# Side-chain swaps in a minibinder for an XRE family regulator

The target, a bacterial XRE family transcriptional regulator: MTAEPEERAEAQSTERNHGPQPIAALLERHGLKPSQLVEASGEQLTHKMVARAVKGRELTANVRGKVLRALNAASGESYAERDLFTYTPRS

The starting design, a 93-residue minibinder: MNKGKTKEERIKELKDKIEVAFLEGIYAYEEKNGKYFPSDFAYNLEKIFGGDPTVEELYELLDEFREIIKNEMQYYYQKAKSLIEELEELEKQ

The binder's first helix lies along target residues that include Gln44, Lys48, Met49 and Arg52. The loop that follows meets the target around Arg16, and the second helix reaches its Thr60 and Asn62. All structures and binding effects here are computed rather than measured, so they may be mistaken.

## Lysine in place of Tyr43

Tyr43, in the binder's second helix, rests against the target's Arg90. What happens when it becomes lysine?

Predicted affinity is higher, and this mutant becomes the best design so far. Lys43 finds no lasting partner, while the binder's Lys35 and Asp40 lose their contacts with the target's Glu10 and Arg8, respectively. These changes do not explain the gain.

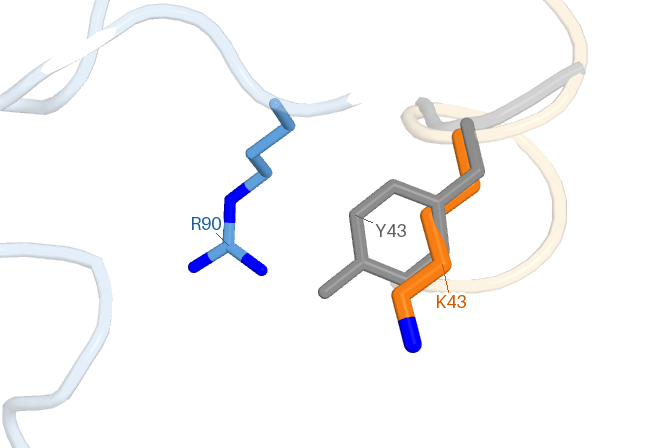
Lysine in place of Tyr43 near target Arg90, with the old side chain gray, the new one orange and the target's residues blue. Dashes in these pictures mark polar contacts in a single prediction; some don't hold up in repeat predictions, and the text doesn't count them.

## Asparagine in place of Asp16

In the first helix, Asp16 touches the target's Gln44 and forms a salt bridge with its Lys66. How does a neutral look-alike, asparagine, compare?

It underperforms in silico. Asn16 hydrogen-bonds to the target's Lys66 and Glu43 backbone, but these bonds probably fall short of replacing the attraction between opposite charges.

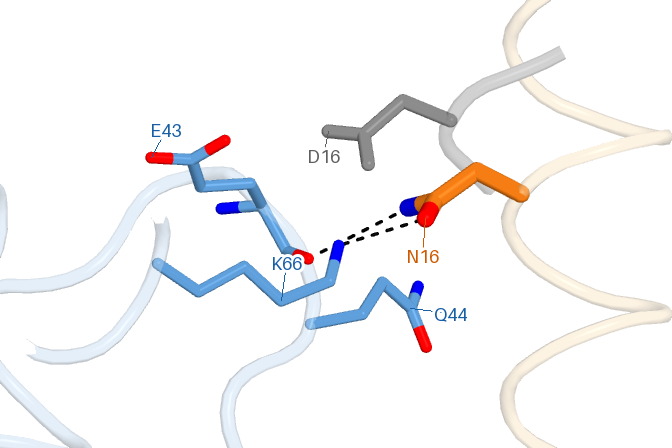
Asparagine in place of Asp16, with target Glu43, Gln44 and Lys66.

## Leucine in place of Glu24

Glu24, also in the first helix, lies against the target's Thr46 and Lys48, with a hydrogen bond to one and a salt bridge to the other. What does leucine do here?

Predicted affinity is far lower, and the model cannot place the binder reliably. Leucine can make neither polar interaction, which likely accounts for the drop.

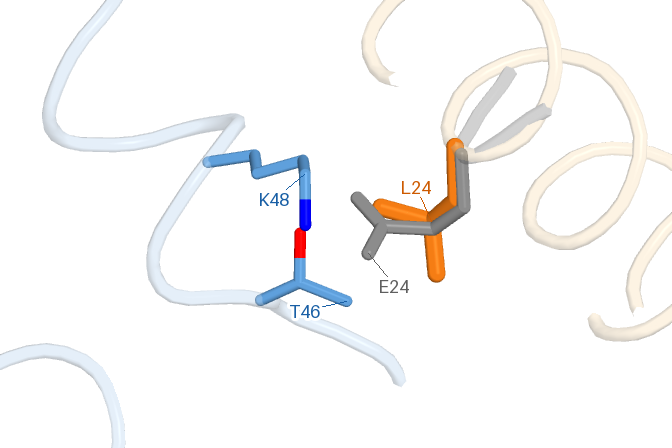
Leucine in place of Glu24, overlaid on the earlier design's pose, with target Thr46 and Lys48.

## Aspartate in place of Glu46

The second helix meets the target's Thr60 through Glu46. Does it matter if aspartate carries the same charge on a shorter side chain?

This mutant underperforms badly in silico. Asp46 still touches the target's Thr60, so the contacts offer no clear cause. Shorter reach may contribute, as may aspartate's weaker tendency to form helices.

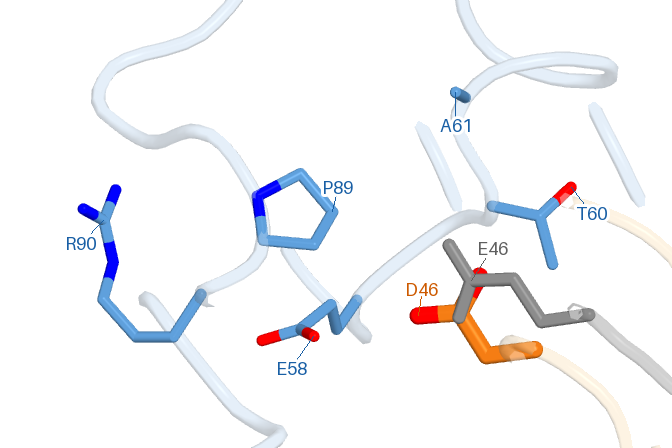
Aspartate in place of Glu46, with target Glu58, Thr60, Ala61, Pro89 and Arg90.

## Asparagine in place of Glu19

From the first helix, Glu19 touches the target's Asn62 and hydrogen-bonds to it. How does asparagine fare in that role?

The swap leaves predicted affinity much lower and the binder's position uncertain. Asparagine can form hydrogen bonds too, but it is shorter and uncharged, and either difference could spoil this one.

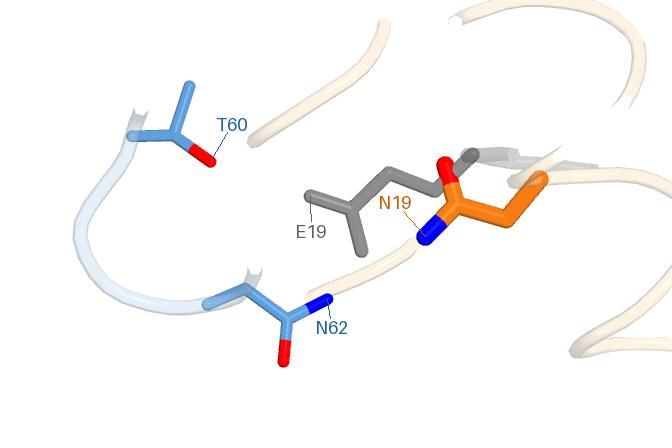
Asparagine in place of Glu19, with target Thr60 and Asn62.

## Tyrosine in place of Phe49

Phe49, in the second helix, also hydrogen-bonds to the target's Asn62, using its backbone. What comes of adding a hydroxyl to its ring?

Predicted affinity is lower. Tyr49 only grazes the target's Asn62, and the hydrogen bond is gone. A side chain can affect how its backbone sits, so the larger, more polar ring may fit less comfortably.

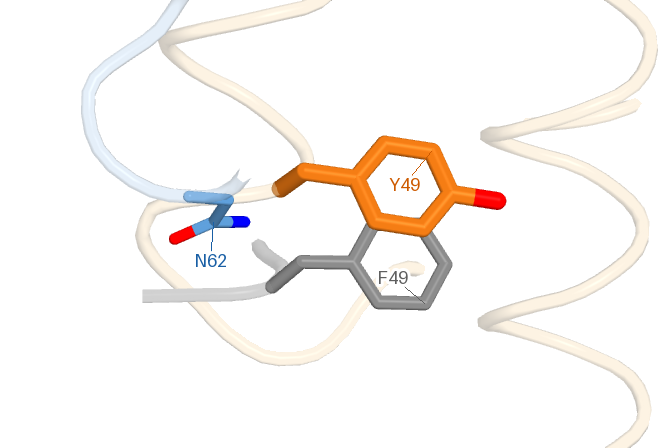
Tyrosine in place of Phe49, with target Asn62.

## Glutamine in place of Phe37

Phe37 sits in the binder's loop, where its backbone hydrogen-bonds to the target's Arg16. What is the effect of glutamine?

The mutant underperforms by a wide margin in silico, with no trustworthy model of the complex. Glutamine has the same backbone groups, so perhaps the ring is needed to hold the loop in shape.

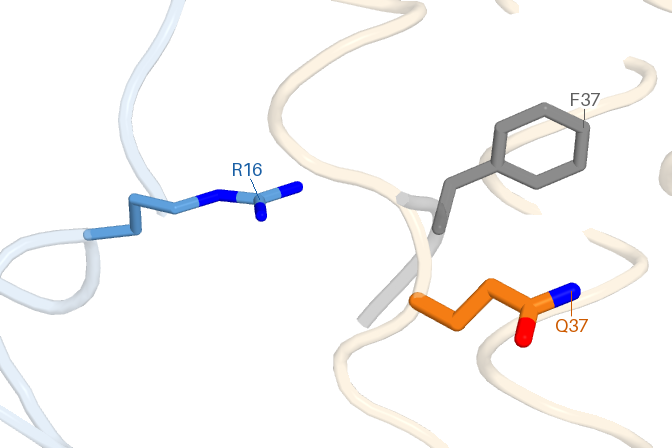
Glutamine in place of Phe37, overlaid on the earlier design's pose, with target Arg16.

## Tryptophan in place of Phe49

Back in the second helix, Phe49 has its backbone bond to the target's Asn62. How does tryptophan's double ring suit the spot?

Predicted affinity is far lower. Trp49 keeps no consistent hold on the target, and the binder's Tyr27 loses touch with target Met49. Tryptophan costs more than tyrosine does, which suggests limited room.

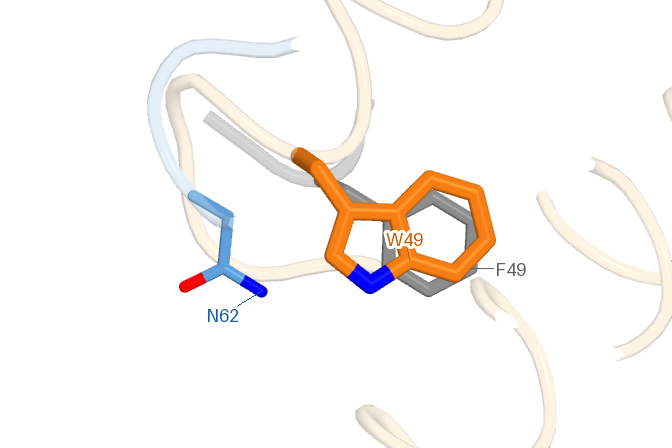
Tryptophan in place of Phe49, with target Asn62.

## Arginine in place of Asp16

Asp16 sits against the target's Gln44 and pairs with its Lys66. What if arginine reverses the charge?

Arg16 heavily underperforms in silico, and the binder's placement becomes doubtful. A long, positive side chain would probably repel the target lysine that aspartate attracts, consistent with the milder penalty for neutral asparagine.

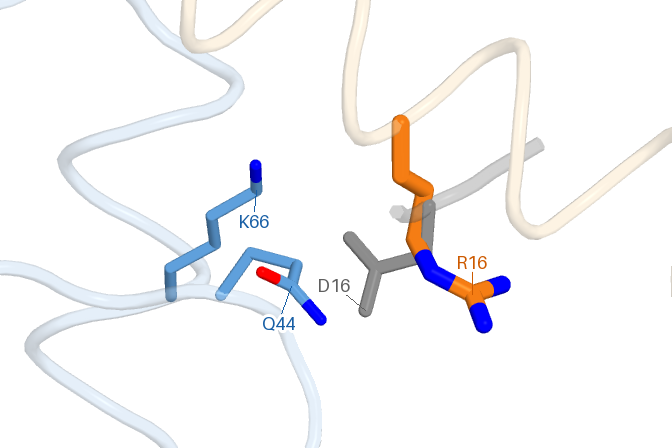
Arginine in place of Asp16, with target Gln44 and Lys66.

## Phenylalanine in place of Tyr27

Tyr27, in the first helix, nestles against the target's Lys48, Met49 and Arg52. Phenylalanine keeps the ring and drops the hydroxyl, so what changes?

Predicted affinity is much lower, and no dependable binding arrangement emerges. The hydroxyl may suit the charged surroundings, but Tyr27 shows no hydrogen bond to the target that would explain so large a loss.

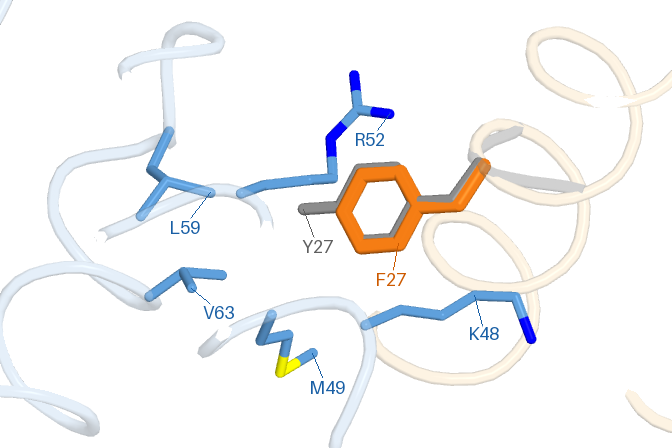
Phenylalanine in place of Tyr27, overlaid on the earlier design's pose, with target Lys48, Met49, Arg52, Leu59 and Val63.

## Tyrosine in place of Asp16

How does an aromatic ring compare with Asp16, which touches the target's Gln44 and forms a salt bridge to its Lys66?

Tyrosine underperforms severely in silico, leaving the model unsure where the binder sits. It removes the charge and adds bulk. Taken together, the three swaps here suggest a need for a small, negative side chain.

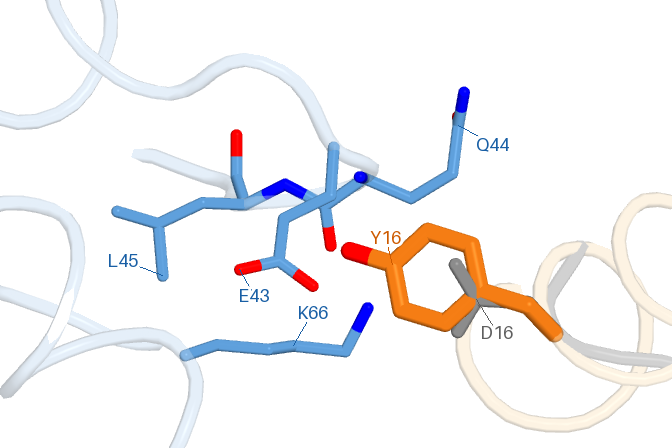
Tyrosine in place of Asp16, overlaid on the earlier design's pose, with target Glu43, Gln44, Leu45 and Lys66.

## Glutamine in place of Tyr36

In the binder's loop, Tyr36 leans on the target's Arg16 and Arg57. What happens with glutamine instead?

The result is far lower predicted affinity and an unreliable model of the complex. Aromatic rings pair well with arginine's flat, positive end, and glutamine probably cannot supply an equivalent surface.

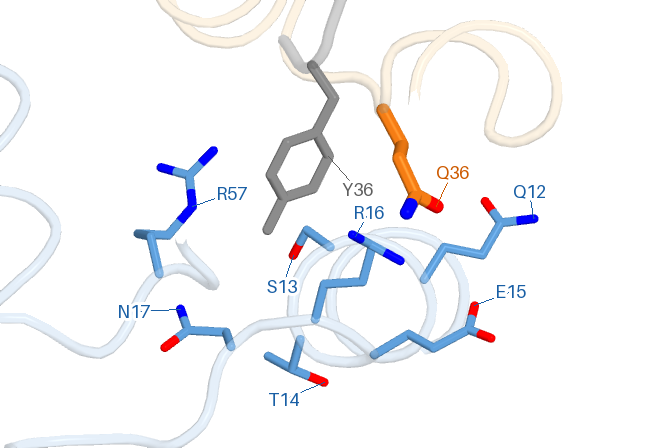
Glutamine in place of Tyr36, with target Gln12 through Asn17 and Arg57.

## Methionine in place of Ala42

Ala42, in the second helix, only brushes the target's Arg16. What does the longer methionine do?

It outperforms alanine in silico, so the best design so far now carries Met42 and Lys43. Contact with target Arg16 stays faint, and the binder's Tyr36 loses touch with target Arg57. The interface does not explain the gain, though methionine might fill space within the binder.

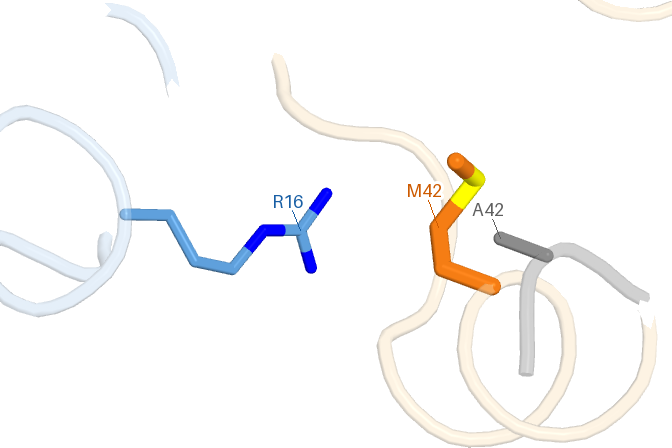
Methionine in place of Ala42, with target Arg16.

## Aspartate in place of Leu45

A helical turn further on, Leu45 makes glancing contact with the target's Thr60. How does the design respond to aspartate?

Predicted affinity is sharply lower, and Asp45 has no stable target contact. The binder's Tyr36 picks up target Gln12, but its Tyr27 leaves target Met49 and its Phe49 loses the bond to target Asn62. Such scattered changes suggest that leucine supports the binder's shape in a way a short, charged residue cannot.

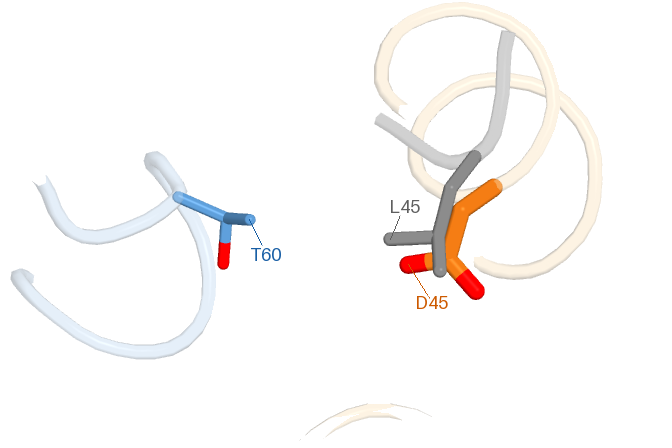
Aspartate in place of Leu45, with target Thr60.

## Glutamate in place of Lys35

Lys35, in the binder's loop, lightly touches the target's Glu10. What follows from flipping its charge with glutamate?

Predicted affinity is higher, and Glu35 joins Met42 and Lys43 in the best design so far. Glu35 has no persistent target partner, but its neighbor Tyr36 regains target Arg57 and hydrogen-bonds to the backbone of target Ser13. The benefit may be indirect, through a better-seated loop.

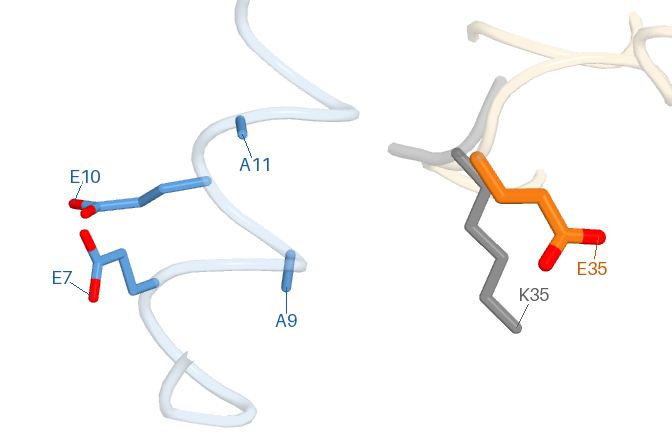
Glutamate in place of Lys35, with target Glu7, Ala9, Glu10 and Ala11.

## Asparagine in place of Glu46

Glu46 now both touches the target's Thr60 and hydrogen-bonds to its Ala61 backbone. How does asparagine compare?

The mutant underperforms in silico. Asn46 only skims those two target residues and lacks the hydrogen bond. Both asparagine and aspartate do worse here, so glutamate's length probably matters, and charge alone is not enough.

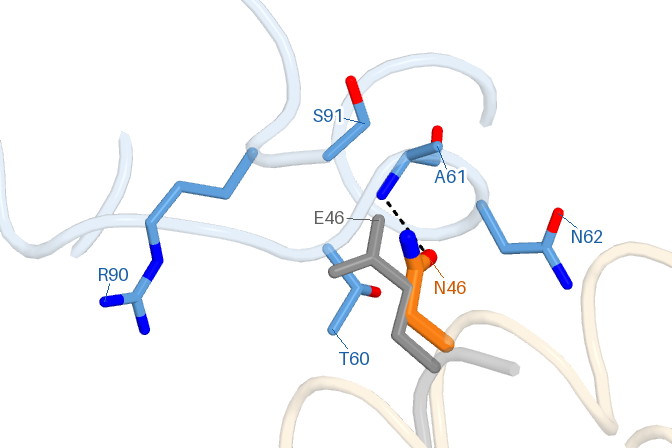
Asparagine in place of Glu46, with target Thr60, Ala61, Asn62, Arg90 and Ser91.

## Tyrosine in place of Phe49, with Met42 and Glu35 present

Phe49 still hydrogen-bonds through its backbone to the target's Asn62. What does tyrosine do in this updated design?

Once again, predicted affinity is lower. This time Tyr49 keeps the bond, so losing it cannot be the whole explanation. The ring's own fit may be the issue, though the contacts do not show how.

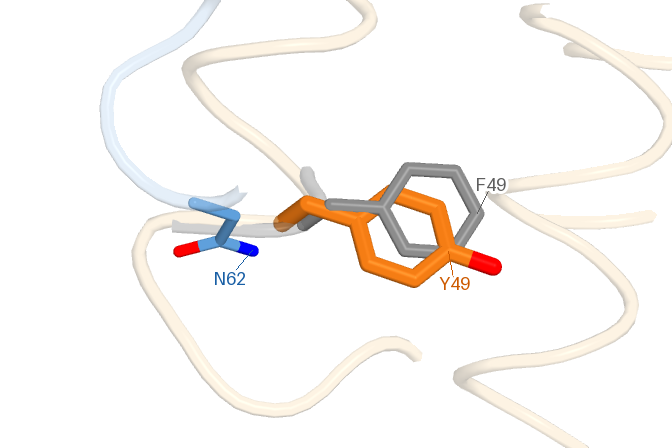
Tyrosine in place of Phe49 in the updated design, with target Asn62.

## The final design

The best design overall has glutamate in place of Lys35, methionine in place of Ala42 and lysine in place of Tyr43. Its predicted affinity is far higher than the starting design's, and its interface is modelled with confidence, although none of the three new side chains grips the target directly.

Its sequence: MNKGKTKEERIKELKDKIEVAFLEGIYAYEEKNGEYFPSDFMKNLEKIFGGDPTVEELYELLDEFREIIKNEMQYYYQKAKSLIEELEELEKQ

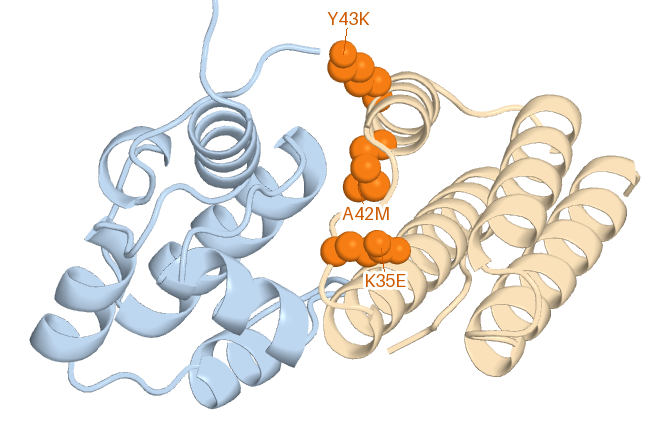
The final complex, with the target pale blue, the binder pale orange and the side chains that differ from the start as orange spheres.

## What this target wants

The predictions favor a first helix with acidic side chains facing the target's basic and polar groups: Asp16 for target Lys66, Glu19 for target Asn62, and Glu24 for target Thr46 and Lys48. The binder's Tyr27, hydroxyl included, covers the target's Lys48, Met49 and Arg52. In untested supporting roles, its Val20 and Leu23 surround target Met49, while its Glu30 and Glu31 add salt bridges.

In the loop, the models favor aromatic rings, with Tyr36 against the target's Arg16 and Arg57 and Phe37 beside it. In the second helix, they favor a full-length Glu46 reaching target Thr60 and Ala61, hydrophobic Leu45, and a ring no larger than phenylalanine at position 49.

The predictions argue against shortening or neutralizing the tested acidic contacts, trading the loop's rings for glutamine, or putting aspartate at position 45. The computed gains come from the margins, at binder positions 35, 42 and 43, with the central side chains left intact.